Scientist: The target is ketohydroxyglutarate aldolase from Actinopolyspora, possibly just one domain of it: MTDEVVVTVHDEWLDHIDTVVQRLRRIGMRVDRVLELVGMITGSLASEYFDDARAVPGVVAVERGETLRIPPGENQ

The starting antibody Fv, with heavy (HC) and light (LC) chains each numbered sequentially, is: VH: QITLKESGPTLVKPTQTLTLTCTVSGFSLTDYDVHWIRQPPGKALEWLGVIFVAGGKLYNAAFMSRLTITKDNSKNQVVLTMNNMDPVDTATYYCARNLDDSGAFAYWGQGTLVTVSS VL: DIQMTQSPSSLSASVGDRVTITCKASQDIEDELAWYQQKPGKAPKLLIYDATNRHTGVPDRFSGSGYGTDFTFTISSLQPEDIATYFCQQYYPPPFTFGQGTKLEIK

Colleague: All structures and effects here are computed predictions, judged at the binding interface, rather than measurements.

Scientist: What does HC D33S, in CDR-H1, do?

Colleague: It is predicted to improve binding, and this mutant becomes the parent. Neither residue holds a steady contact with the target, but HC Asp101 gains a salt bridge to target Arg23. Removing the charge may therefore help indirectly.

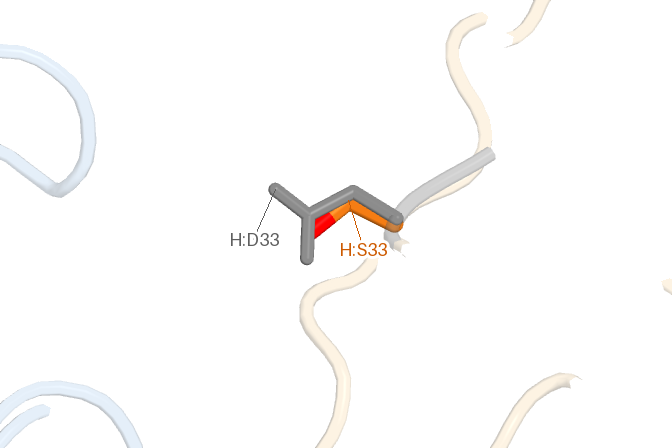
HC D33S, with the old side chain gray and the new one orange; target residues, blue in close-ups, are too distant to appear. Each close-up shows one of several predicted models, with close polar atoms joined by dashes; the text goes by what most predictions agree on, which may be fewer bonds.

Scientist: And LC E32D, in CDR-L1?

Colleague: Computed binding goes down sharply. LC Glu32 packs against and hydrogen-bonds to target Gln22, and forms a salt bridge with target Arg26. The mutant cannot be placed reliably. Aspartate keeps the charge but is one carbon shorter, so reach probably matters.

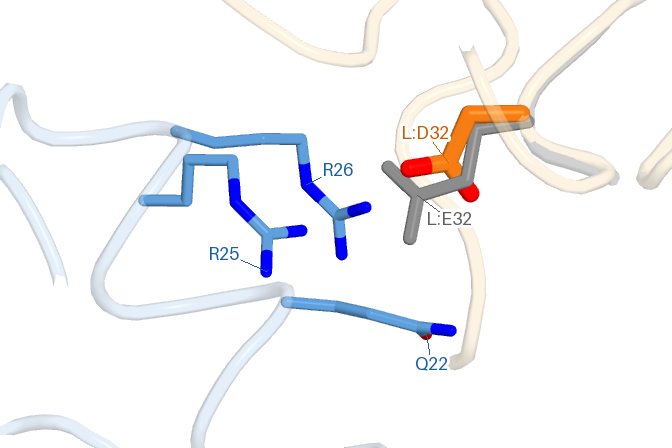
LC E32D laid onto the parent's pose, with target Gln22, Arg25 and Arg26.

Scientist: What about HC S33D together with HC L58T, in CDR-H2?

Colleague: The predicted effect is negative. HC Leu58 grazes target Arg26, Ile27, Gly28 and Tyr49, whereas threonine hydrogen-bonds to Tyr49 alone. HC position 33 still has no steady contact, but reverting it undoes a favored change, so either could be responsible.

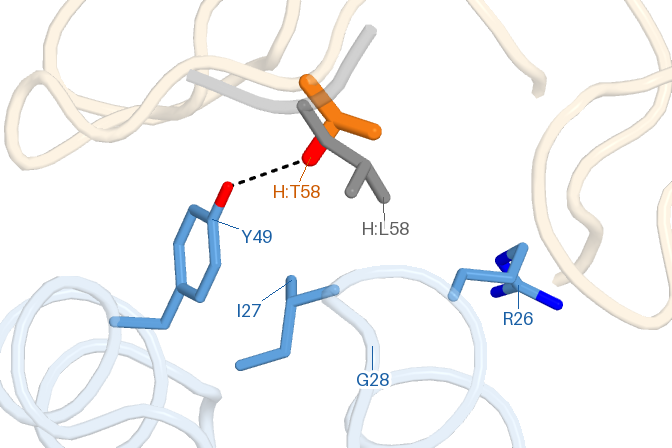
HC L58T with target Arg26, Ile27, Gly28 and Tyr49.

Scientist: How does HC G55A fare with LC E32M and LC Y92F?

Colleague: The combination is predicted to weaken binding greatly, leaving no dependable pose. In the parent, HC Gly55 skims target Asp52 and LC Tyr92 rests against target Arg25. Methionine cannot keep the salt bridge of LC Glu32, a plausible cause, though not an isolated one.

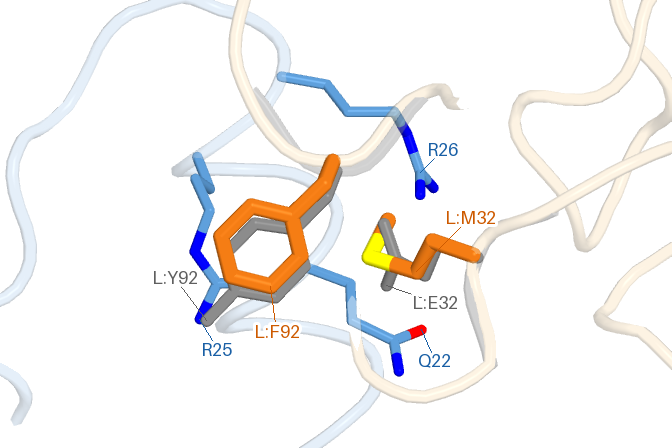
LC E32M and Y92F laid onto the parent's pose, with target Gln22, Arg25 and Arg26.

Scientist: And HC A54K with HC G103D?

Colleague: The calculation strongly disfavors the pair and finds no convincing placement. HC Ala54 lies against target Asp51 and Asp52, while HC Gly103, in CDR-H3, just reaches target Arg26. Both new charges look complementary, so the trouble may be crowding or lost glycine flexibility.

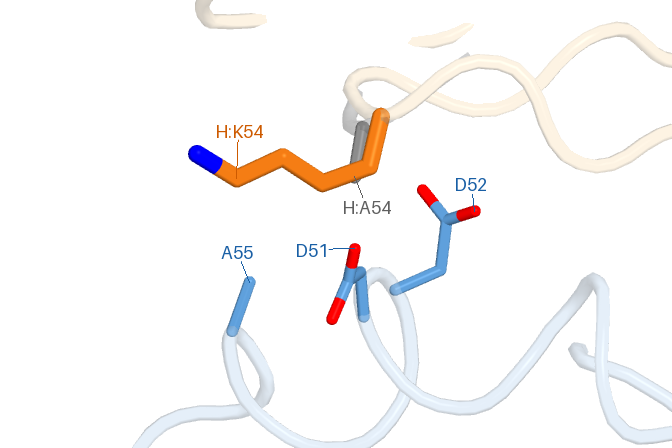
HC A54K with target Asp51, Asp52 and Ala55.

Scientist: What happens with HC V53K, HC A54L and LC Y92W?

Colleague: Computed binding falls steeply. The parent's HC Val53 and Ala54 make backbone hydrogen bonds to target Asp52, and LC Tyr92 meets target Arg25. Three larger side chains might disturb that fit, but the mutant's pose is too uncertain to say how.

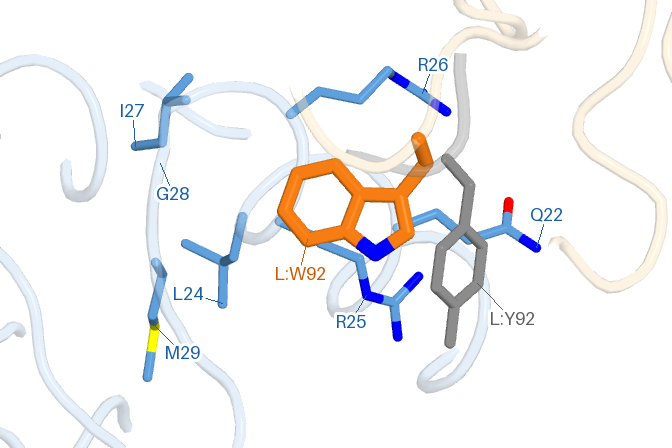
LC Y92W laid onto the parent's pose, with target residues including Gln22, Arg25 and Arg26.

Scientist: What about HC N98E, in CDR-H3?

Colleague: It is predicted to strengthen binding and is carried forward. The asparagine has no steady contact, while glutamate just reaches target Arg26. Attraction between opposite charges may explain the gain, which comes despite losing the salt bridge from HC Asp101 to target Arg23.

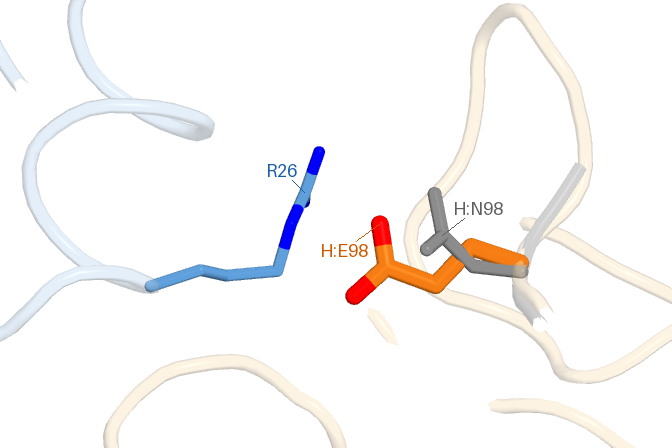
HC N98E with target Arg26.

Scientist: And HC F52L, A54K and L58I, all in CDR-H2?

Colleague: Computed binding is about the same, so the parent stays. HC Leu52 covers target Ile27, Tyr49 and Asp52 as phenylalanine does. The lysine keeps alanine's contacts and adds target Ala55, and the isoleucine sits more snugly against target Ile27 and Tyr49. The extra contact brings no net benefit.

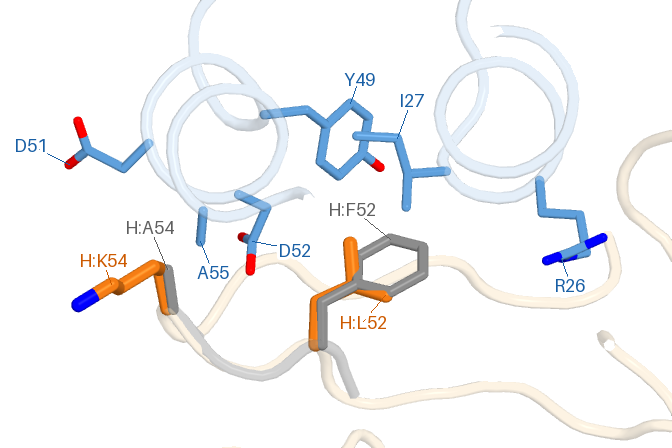
HC F52L and A54K with target residues including Ile27, Tyr49, Asp51, Asp52 and Ala55.

Scientist: What does HC L58T do alone?

Colleague: It is predicted to impair binding. Threonine again hydrogen-bonds to target Tyr49, replacing leucine's light contacts with target Arg26, Ile27 and Tyr49. With the change isolated, this patch appears to prefer a larger nonpolar side chain to an added hydrogen bond.

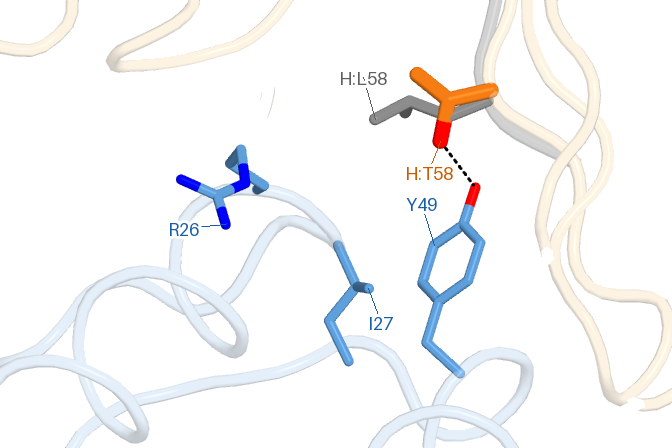
HC L58T with target Arg26, Ile27 and Tyr49.

Scientist: And HC L58I alone?

Colleague: The predicted effect is roughly neutral, and leucine stays. Isoleucine presses against target Ile27 and Tyr49, which leucine only brushes. Hydrophobic bulk seems to matter more than where the side chain branches.

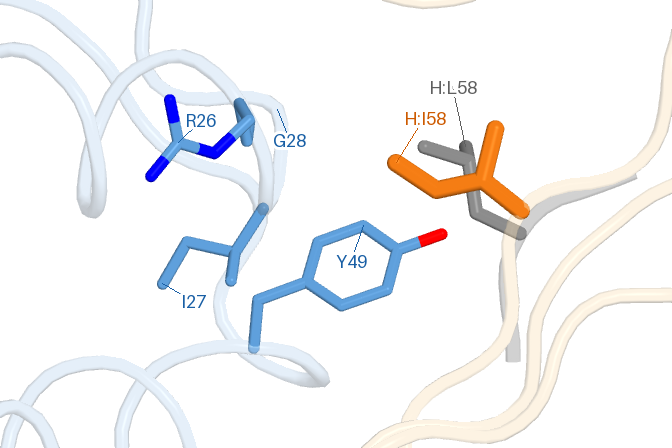
HC L58I with target Arg26, Ile27, Gly28 and Tyr49.

Scientist: How about HC F52Y with HC E98Q?

Colleague: They are predicted to impair binding severely, and no trustworthy pose emerges. Tyrosine adds a hydroxyl where HC Phe52 meets target Ile27, Tyr49 and Asp52, and glutamine removes the charge near target Arg26. Burying a polar group or losing that attraction could each contribute.

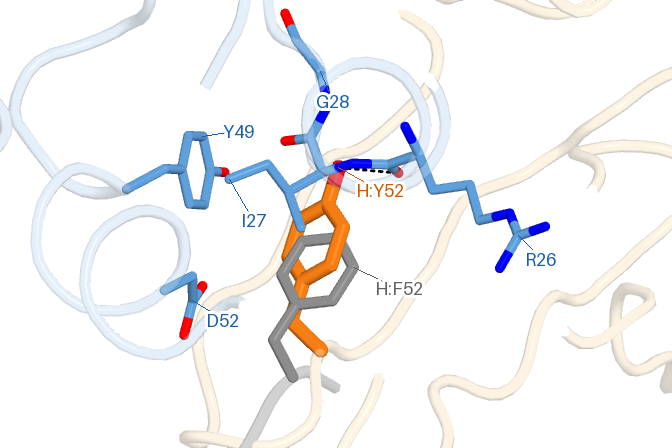
HC F52Y with target residues including Ile27, Tyr49 and Asp52.

Scientist: And HC F52L, L58I and D100E?

Colleague: Computed binding is essentially unchanged, and none is kept. HC Leu52 preserves phenylalanine's contacts, and HC Ile58 again settles against target Ile27 and Tyr49. HC position 100 keeps its backbone hydrogen bond to target Arg23, which plausibly depends little on side-chain length.

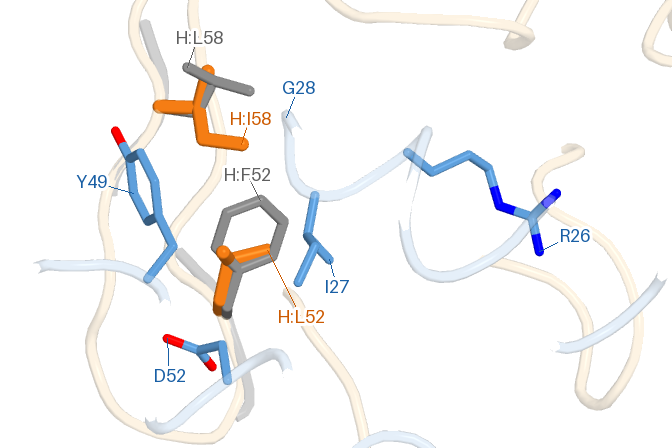
HC F52L and L58I with target residues including Ile27, Tyr49 and Asp52.

Scientist: What about HC F52L, HC A106G and LC D31Y?

Colleague: Computed binding goes up, making this the new parent. LC Tyr31 hydrogen-bonds to target Gln22, which the aspartate hardly reaches, and neighboring LC Glu32 gains a salt bridge to target Arg25. HC Leu52 keeps the same partners, and HC position 106 has no steady contact either way. The new contacts arise in CDR-L1, but no single change can take the credit.

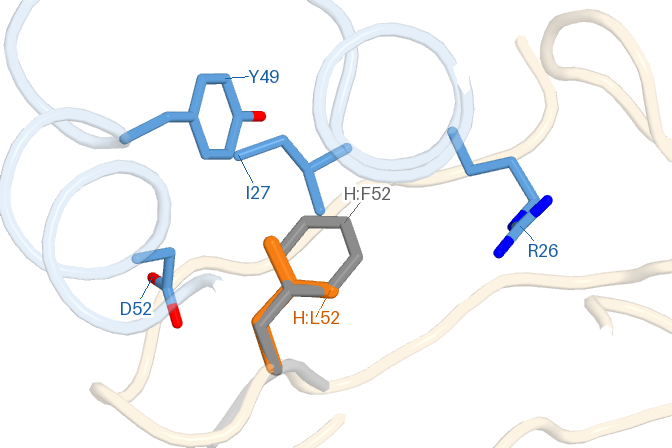
HC F52L with target Arg26, Ile27, Tyr49 and Asp52.

Scientist: And HC A54K with LC P93G, in CDR-L3?

Colleague: The predicted effect is positive, and both join the parent. HC Lys54 retains the backbone hydrogen bond to target Asp52 and extends its packing from target Asp51 and Asp52 to Ala55. Its positive charge should suit those acids. LC Gly93 touches target Arg25 less than proline does, but may let the loop relax. Their contributions cannot be separated.

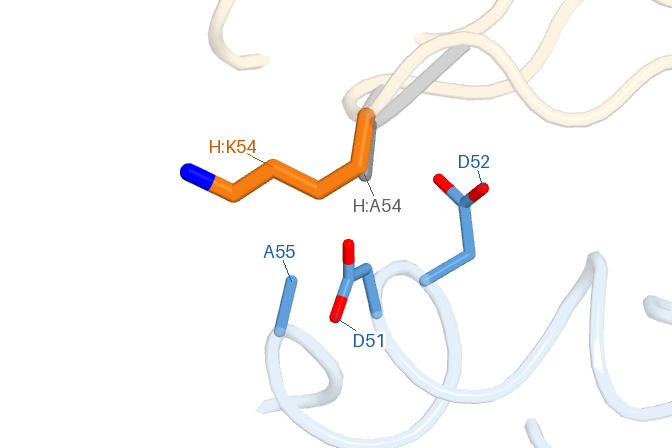
HC A54K with target Asp51, Asp52 and Ala55.

Scientist: What do LC Y91E and P94Q do?

Colleague: They are disfavored by the calculation. LC Tyr91 and Pro94 both pack against target Arg26, whereas their replacements only skim it, with glutamine also brushing target Gly28. An added negative charge apparently cannot make up for the rings' packing.

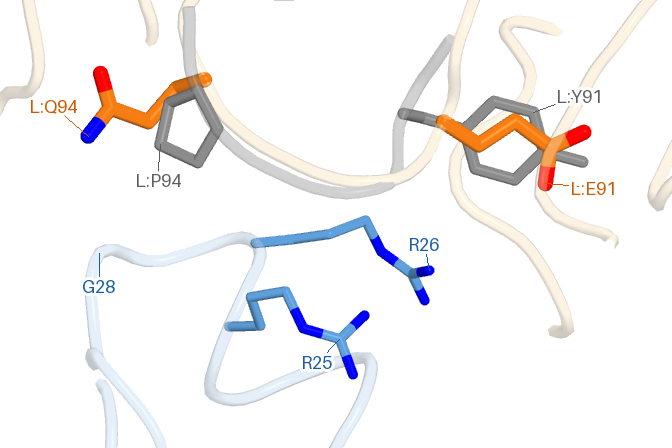
LC Y91E and P94Q with target Arg25, Arg26 and Gly28.

Scientist: And HC G56L, in CDR-H2?

Colleague: It is predicted to weaken binding drastically. HC Gly56 makes a backbone hydrogen bond to target Asp52, and the mutant has no reliable placement. The loop probably needs glycine's small size or its unusual backbone angles.

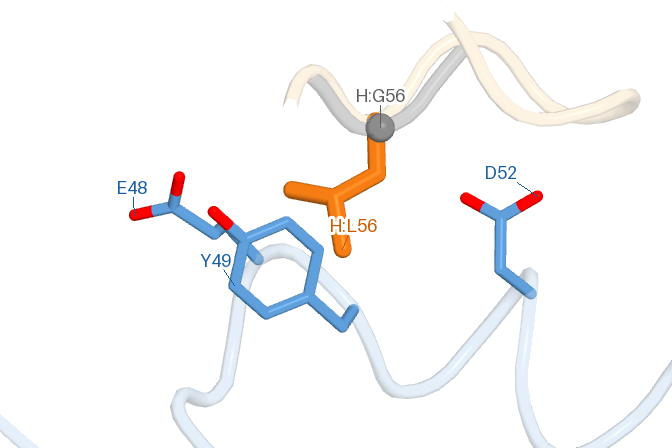
HC G56L laid onto the parent's pose, with target Glu48, Tyr49 and Asp52.

Scientist: Which design comes out best overall?

Colleague: The one carrying HC D33S, F52L, A54K, N98E and A106G with LC D31Y and P93G. Its predicted binding is far better than the starting design's, and its interface is modelled with confidence: VH: QITLKESGPTLVKPTQTLTLTCTVSGFSLTDYSVHWIRQPPGKALEWLGVILVKGGKLYNAAFMSRLTITKDNSKNQVVLTMNNMDPVDTATYYCARELDDSGAFGYWGQGTLVTVSS VL: DIQMTQSPSSLSASVGDRVTITCKASQDIEYELAWYQQKPGKAPKLLIYDATNRHTGVPDRFSGSGYGTDFTFTISSLQPEDIATYFCQQYYGPPFTFGQGTKLEIK

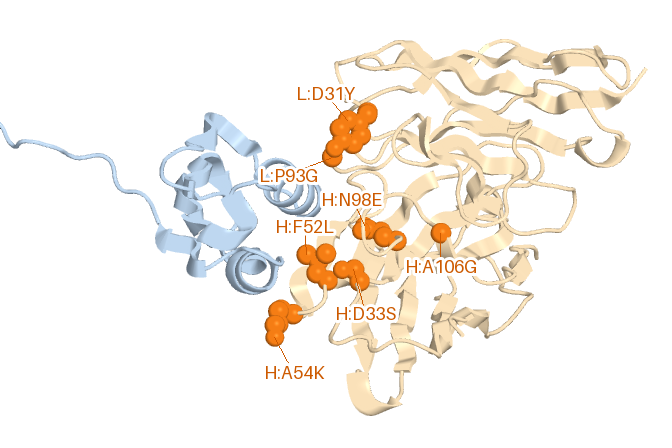
The final complex, with the target pale blue, the binder pale orange and side chains that differ from the start as orange spheres.

Scientist: So what does this target want from a binder?

Colleague: The predictions favor a grip on two helical patches. At target Gln22, Arg25 and Arg26, they favor acids with enough reach: LC Glu32 bridges both arginines, and HC Glu98 lies near Arg26. They also favor rings packed around those arginines, supplied by LC Tyr91, Tyr92, Pro94 and Phe96. LC Tyr31 adds a hydrogen bond to target Gln22, and HC Asp100 a backbone one to target Arg23.

At target Tyr49 and Asp52, they favor a CDR-H2 that keeps its backbone hydrogen bonds, from HC positions 53, 54 and 56 to Asp52 and from HC Lys57 to Tyr49. Nonpolar side chains cover target Ile27 and Tyr49: phenylalanine or leucine at HC 52, and leucine or isoleucine at HC 58. Lysine fits at HC 54, though its outcome varies with the accompanying changes.

The predictions argue against shortening LC Glu32, putting bulk at HC Gly56, using threonine at HC 58, or replacing both LC Tyr91 and Pro94 with flexible polar residues.